The starting design is a 77-residue helical minibinder that sits against strands and loops of a bacterial 5-hydroxyisourate hydrolase.

Target sequence: MSQLTTHILDTTKGRPATDVTVVLYTPLPGDGWLEMTRGVTNQDGRVPDLLSPTMRLPVGPYKLKFFTQEYFERTNATTFYPYVEIVFTVSDGSHYHVPLLLNAYGYSTYRGS

Starting design: DPDVEAARAIAREEGVDLDEEDDEDRADFESLDQALFIFRAIARRYAERRRAGGELTPAQLRYFKAVIREFLRLARQ

In silico complex, binder last:
Amino acid sequence: MSQLTTHILDTTKGRPATDVTVVLYTPLPGDGWLEMTRGVTNQDGRVPDLLSPTMRLPVGPYKLKFFTQEYFERTNATTFYPYVEIVFTVSDGSHYHVPLLLNAYGYSTYRGS
Amino acid sequence: DPDVEAARAIAREEGVDLDEEDDEDRADFESLDQALFIFRAIARRYAERRRAGGELTPAQLRYFKAVIREFLRLARQ
Repeated sequence: MSQLTTHILDTTKGRPATDVTVVLYTPLPGDGWLEMTRGVTNQDGRVPDLLSPTMRLPVGPYKLKFFTQEYFERTNATTFYPYVEIVFTVSDGSHYHVPLLLNAYGYSTYRGS
Repeated sequence: DPDVEAARAIAREEGVDLDEEDDEDRADFESLDQALFIFRAIARRYAERRRAGGELTPAQLRYFKAVIREFLRLARQ
């Protein structure tokens, strides 16, 4: 199981958001963010293999970027957001669930389980 | 191992002393898997910058060199 998991729920449709690109970044000195891995949400709105099962992220800040504009464009919807980015801290080797509750003009996130 | 070969090649090109220990620029990883994961990500950025006719910044290069040293150290174990 990936240490880092996400789940995208389209709160307008009450459905998982499928085929959304999700990219994980770590900070790099003086250059903002360095891409570490990426995936695409499946039919359940998840990226189950974002990290390999044995991988544990070093302690520190990370960013998930969700390419949500393309998702809304496929359904002829306009969104306020060109993308969504969530910065969070990994402080130990535990599991981190970072879901995205998404509609065209709002989103929320929290540390889930 | 192609990742080890790539790291050694970059170390030679950038003048990295693989036997040096430098506490200021140390990368601390808990496993070979962590070091490899980070090394691959930075190596990709390094190659992309060079293809574009550029390079990593001095701070980024110092960090990359520390990552290379630690990765190769762990790979020898």

All structures and binding outcomes here are predicted, not measured.

The binder's second helix supplies most of the interface. Its Phe37 rests against target Met36, Thr37, Leu51 and Met55, its Gln34 hydrogen-bonds to the backbone of target Arg56, and its Ala41, Ile42 and Arg45 gather around target Leu34. From the third helix, Gln60 and Tyr63 meet target Leu28 and Pro29. Each trial makes substitutions in the working design, meaning the best binder so far.

Problem 1. Do p.Phe37Arg, p.Arg45Met and p.Tyr63His together weaken binding?

Solution. Yes, predicted binding is far weaker. The variant cannot be placed reliably, so its contacts are unknown. Putting charged arginine where the binder's Phe37 meets a largely nonpolar patch is a plausible cause, but this trial does not separate the substitutions.

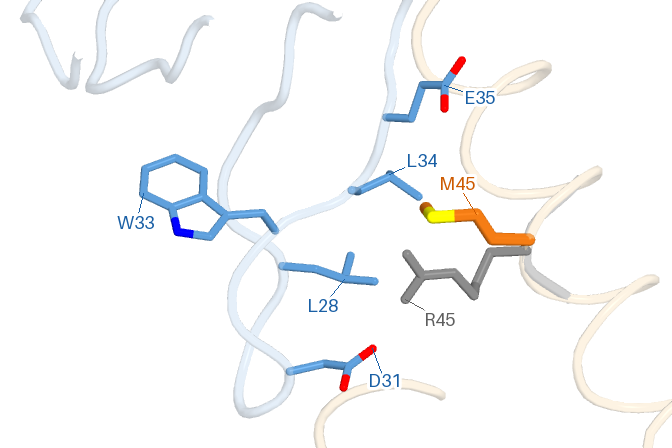
Here p.Arg45Met is overlaid on the working design's pose near target Trp33 and Leu34, with the old side chain gray, the new one orange and target residues blue. Dashes in these pictures mark polar contacts in a single prediction; the text counts only contacts that most of the models share.

Problem 2. Does p.Phe29Ile disrupt association with the target?

Solution. No, modelled association is promoted. In a binder loop, Phe29 touches target Pro58, whereas Ile29 makes no lasting contact. Elsewhere, binder Ala41 gains contact with target Met36, so removing the ring may let the second helix settle more closely. The substitution is kept.

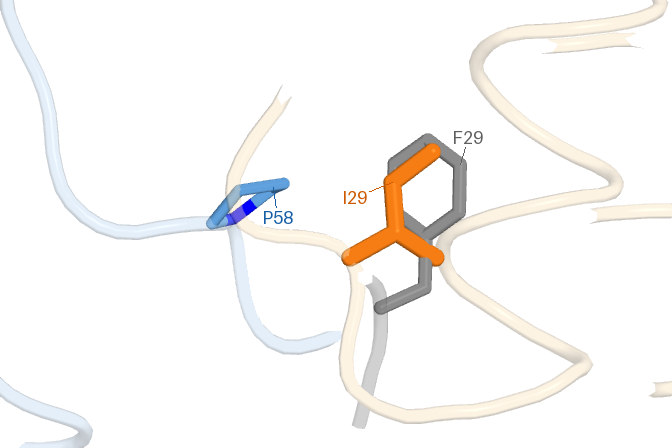
The p.Phe29Ile substitution is shown with target Pro58.

Problem 3. How do p.Asp33Glu and p.Arg45Leu look for binding?

Solution. Promising: predicted binding improves, and both enter the working design. Binder Asp33 only grazes target Thr54 and Met55. Glu33, one carbon longer, lies against both and hydrogen-bonds to target Ser52, Thr54 and the Met55 backbone. Binder Leu45 keeps arginine's contact with target Leu34, offering it a nonpolar partner. Either substitution, or both, could be responsible.

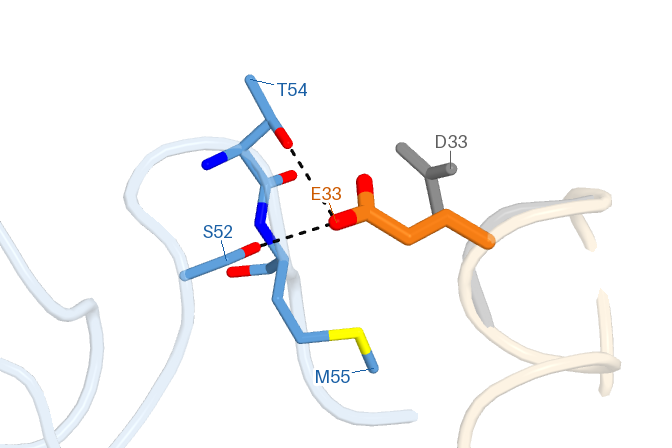
The p.Asp33Glu substitution is shown with target Ser52, Thr54 and Met55.

Problem 4. How should a variant with p.Asp23Glu and p.Phe37Leu rank against the working design?

Solution. Far below it in computed binding. Binder position 23 has no stable target contact in either form. Leu37 retains target Met36 and Met55 but loses Thr37 and Leu51, while binder Ile38, Ala41 and Arg44 all lose their hold on target Met36. The smaller side chain probably underfills the patch.

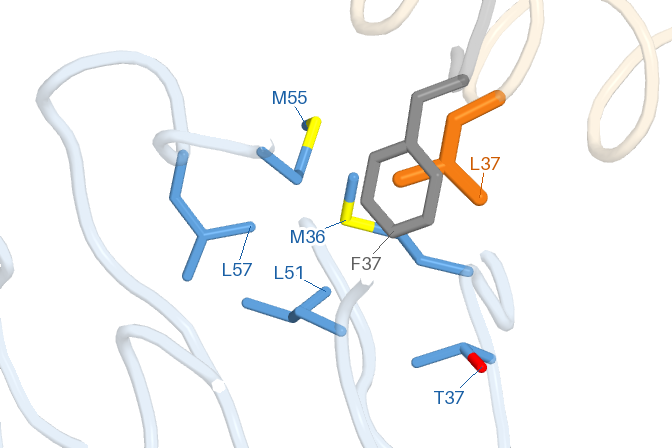
The p.Phe37Leu substitution is shown with target Met36, Thr37, Leu51 and Met55.

Problem 5. What is the binding outcome of p.Glu33Gln?

Solution. Predicted binding is severely impaired, and no dependable pose emerges. Glutamine matches glutamate's length but is neutral and replaces an acceptor oxygen with a donor group. This suggests that the carboxylate matters for engaging target Ser52, Thr54 and the Met55 backbone.

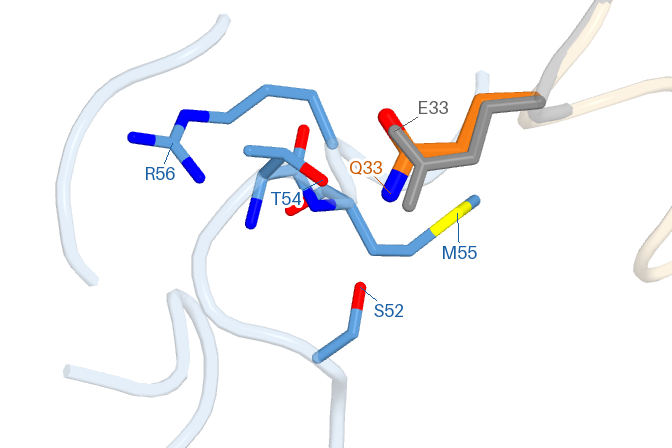
Here p.Glu33Gln is overlaid on the working design's pose near target Ser52, Thr54 and Met55.

Problem 6. Do p.Phe37Tyr, p.Ile42Asn and p.Ala59Arg weaken binding?

Solution. Yes, greatly, in the model. Binder Tyr37 gains a hydrogen bond to the backbone of target Ser52 but gives up target Thr37. The binder's polar Asn42 scarcely reaches target Leu34, which isoleucine rests against, while its Arg59 makes fuller contact with target Pro29 than alanine does. Binder Ile38, Ala41 and Arg44 lose their contacts with target Met36. The losses seem to outweigh the gains, though no single substitution can be blamed.

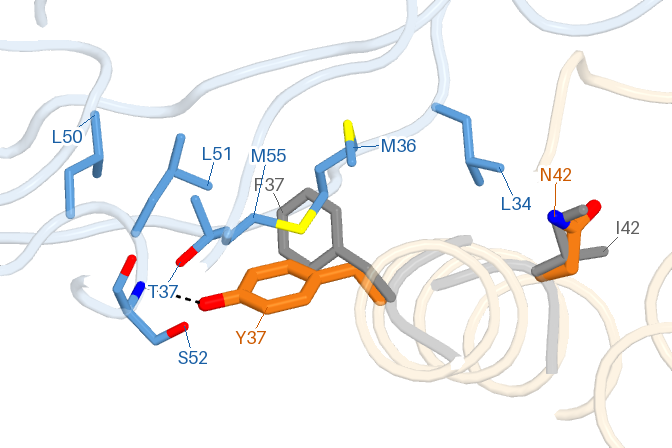
The p.Phe37Tyr and p.Ile42Asn substitutions are shown with target Leu34, Met36, Thr37, Leu51 and Ser52.

Problem 7. Does p.Phe37Arg alone disrupt association?

Solution. Yes, predicted association is severely disrupted, leaving no reliable placement. A flexible, charged side chain is probably a poor replacement for a flat hydrophobic ring among target Met36, Leu51 and Met55. This substitution would suffice to explain the first trial.

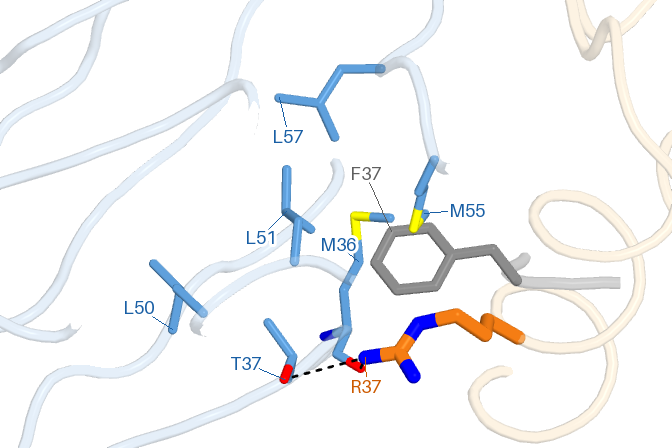
The p.Phe37Arg substitution is shown with target Met36, Thr37, Leu51 and Met55.

Problem 8. How do p.Arg44Tyr and p.Ala59Tyr look for binding?

Solution. Poor: computed binding deteriorates sharply, and the pose is uncertain. In the working design, Arg44 hydrogen-bonds to the backbone of target Met36, and Ala59 just brushes target Pro29. Losing that bond or crowding the proline could each be costly.

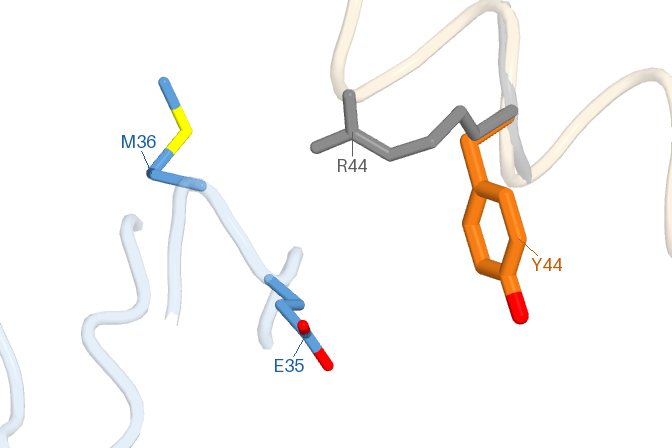
Here p.Arg44Tyr is overlaid on the working design's pose near target Glu35 and Met36.

Problem 9. Where does a variant with p.Glu33Asp, p.Arg44Gln and p.Tyr63Ser rank?

Solution. Far below the working design in predicted binding, with no trustworthy pose. Each substitution shortens a binder side chain that reaches the target: Glu33 at the target's Ser52 loop, Arg44 at its Met36 backbone, and Tyr63 at its Leu28 and Pro29. Lost reach is a likely explanation, but the individual costs are unknown.

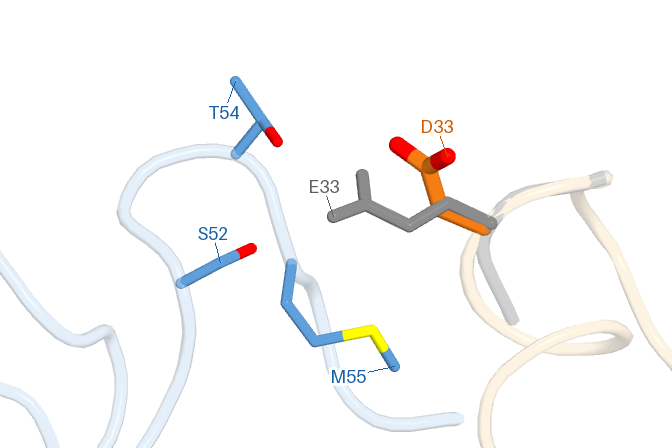
Here p.Glu33Asp is overlaid on the working design's pose near target Ser52, Thr54 and Met55.

Problem 10. How would you characterise binding with p.Ile42Phe and p.Gln60Val?

Solution. Modelled binding is impaired. Binder Phe42 keeps target Leu34 and, like binder Leu45, gains target Leu28. However, binder Val60 retains only target Leu28, losing glutamine's packing and backbone hydrogen bond at target Pro29. Binder Ile38 also loses target Met36, and binder Tyr63 loses target Leu28. The larger ring may be displacing useful contacts, though its effect is not isolated.

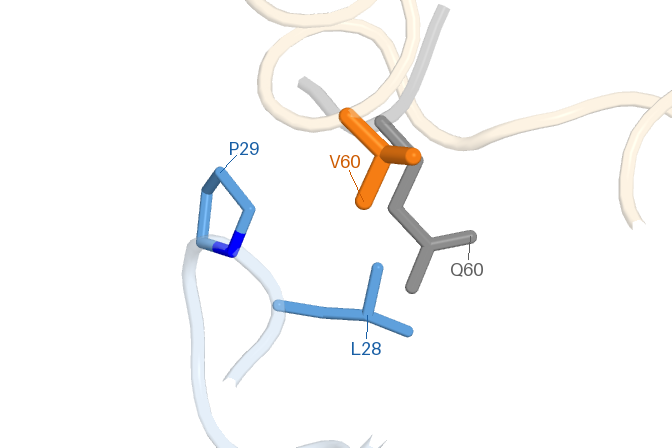
The p.Gln60Val substitution is shown with target Leu28 and Pro29.

Problem 11. Does p.Gln34Asp weaken binding?

Solution. Yes, binding is expected to be much weaker, and no clear pose is found. Binder Gln34 lies against target Met55 and Pro58 while hydrogen-bonding to the backbone of target Arg56. Aspartate is shorter, charged and lacks a side-chain donor, so it probably serves neither role well.

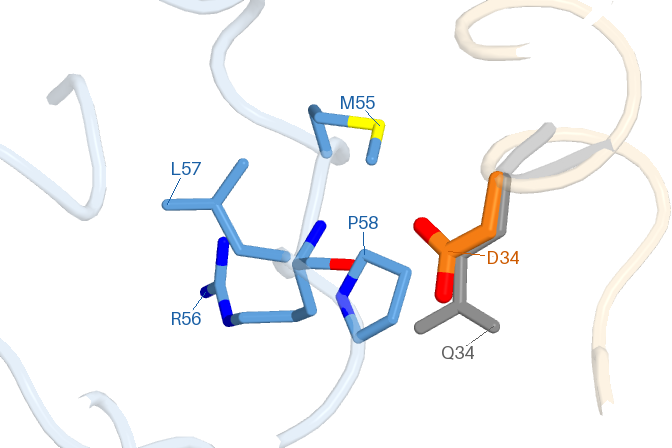
Here p.Gln34Asp is overlaid on the working design's pose near target Met55, Arg56 and Pro58.

Problem 12. Do p.Phe37Leu and p.Gln60Leu disrupt association?

Solution. Yes, predicted association is badly disrupted, and the binder's placement is unresolved. The variant removes both the ring that spans the target's Met36 and Leu51 patch and the amide beside the backbone of target Pro29. Weakening both sites at once may explain the result.

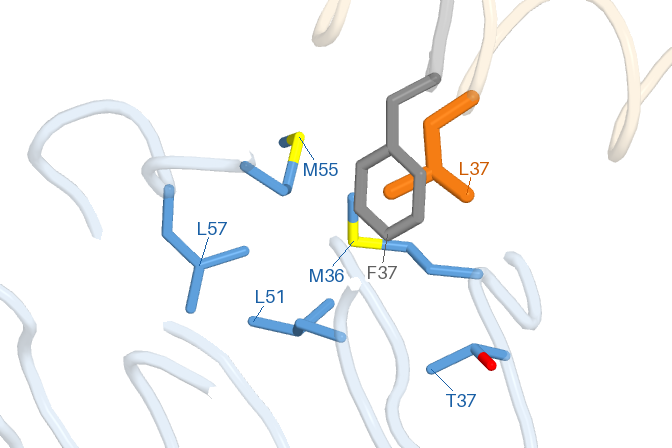
The p.Phe37Leu substitution is shown with target Met36, Thr37, Leu51 and Met55.

Problem 13. How do p.Phe37Arg and p.Gln60Glu look for binding?

Solution. Poor: modelled binding deteriorates greatly, with no reliable pose. Because p.Phe37Arg does this alone, the trial says little about how binder Glu60 suits target Leu28 and Pro29.

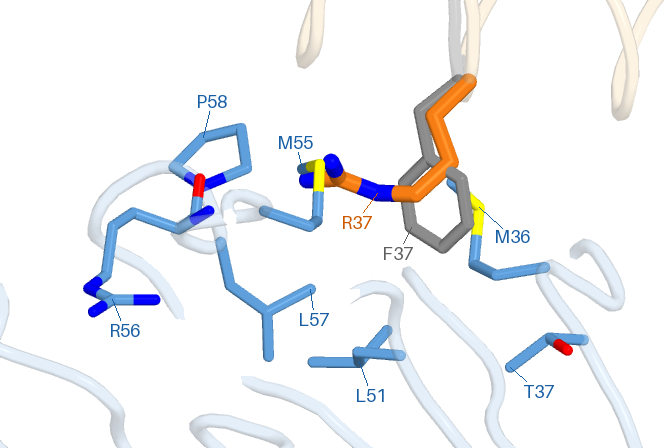
Here p.Phe37Arg is overlaid on the working design's pose near target Met36, Thr37, Leu51 and Met55.

Problem 14. How should p.Phe37Leu alone rank against the working design?

Solution. Far below it in predicted binding. As in the fourth trial, binder Leu37 misses target Thr37 and Leu51, and binder Ile38, Ala41 and Arg44 let go of target Met36. Hydrophobicity alone appears insufficient, and the ring's size and shape may help seat the neighbouring helix residues.

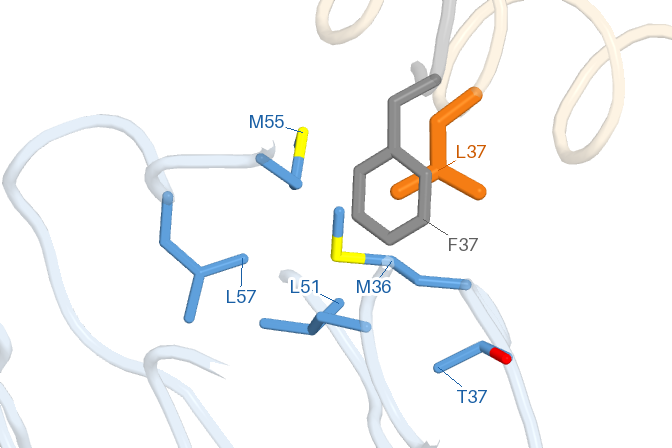
The p.Phe37Leu substitution is shown with target Met36, Thr37, Leu51, Met55 and Leu57.

Problem 15. What is the binding outcome of p.Asp1Ser, p.Ala35Gly and p.Ile42Tyr?

Solution. Computed binding is greatly impaired. Binder positions 1 and 35 make no persistent target contact before or after. Binder Tyr42 keeps target Leu34 and adds Leu28, but the pose shifts and binder Tyr63 loses target Leu28. The ring may compete for space, or glycine may loosen the second helix.

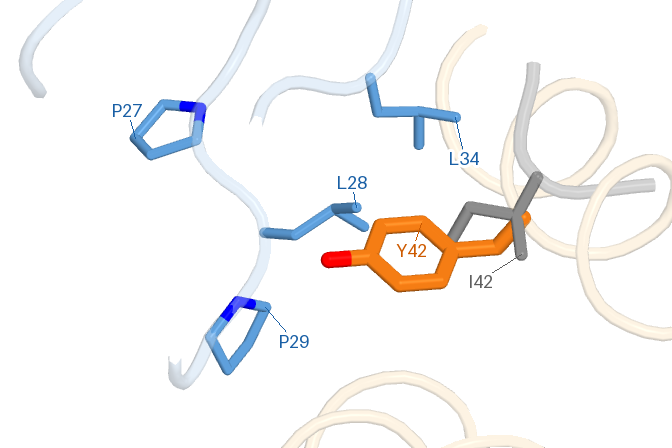
The p.Ile42Tyr substitution is shown with target Pro27, Leu28, Pro29 and Leu34.

Problem 16. Do p.Asp1Ser, p.Ile42Leu and p.Gln60Glu weaken binding?

Solution. No, they strengthen predicted binding, and all three are kept. Binder position 1 remains out of steady contact. Binder Leu42 preserves the contact with target Leu34, and binder Leu45 now also reaches target Leu28. Binder Glu60 loses the hydrogen bond to the backbone of target Pro29 and only skims that residue and Leu28. Better leucine packing may compensate, but the contacts do not fully explain the gain.

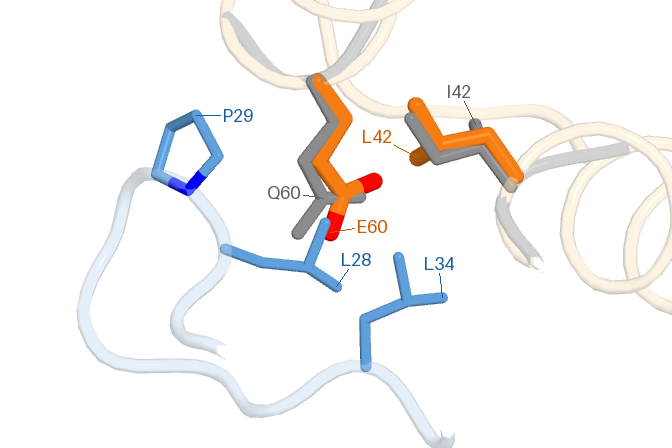
The p.Gln60Glu and p.Ile42Leu substitutions are shown with target Leu28, Pro29 and Leu34.

The best design overall carries p.Asp1Ser, p.Phe29Ile, p.Asp33Glu, p.Ile42Leu, p.Arg45Leu and p.Gln60Glu. It is predicted to bind far better than the start, with a confidently modelled interface.

Final design: SPDVEAARAIAREEGVDLDEEDDEDRADIESLEQALFIFRALARLYAERRRAGGELTPAELRYFKAVIREFLRLARQ

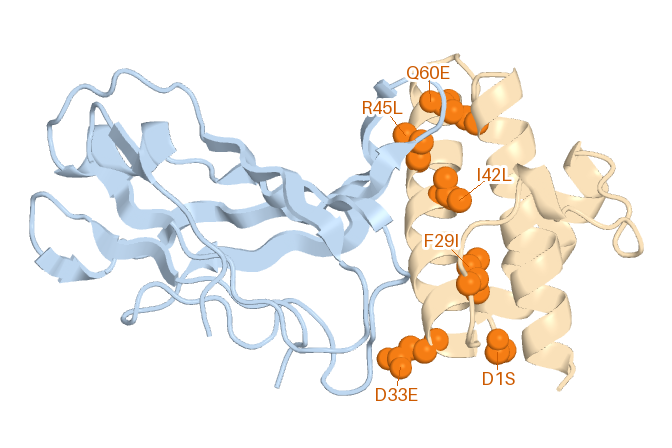
The final complex shows the target in pale blue and the binder in pale orange, with side chains that differ from the start as orange spheres.

Against this target, the predictions favor a binder helix anchored by Phe37 on target Met36, Thr37, Leu51 and Met55. Beside it, they favor the long carboxylate of Glu33 for target Ser52 and Thr54, and the amide of Gln34 for the backbone of target Arg56. Single substitutions argue against binder Leu37, Arg37, Gln33 and Asp34, and favor isoleucine over phenylalanine at binder position 29.

The remaining preferences rest on contacts and combined substitutions, so they are less certain. The binder's aliphatic Ile38, Ala41, Leu42 and Leu45 cover target Leu28, Leu34 and Met36, its Arg44 reaches the backbone of target Met36, and its Tyr63 lays a ring against target Leu28 and Pro29. The predictions favor preserving these contacts, and avoiding tyrosine at binder position 37 and aromatic or polar side chains at position 42.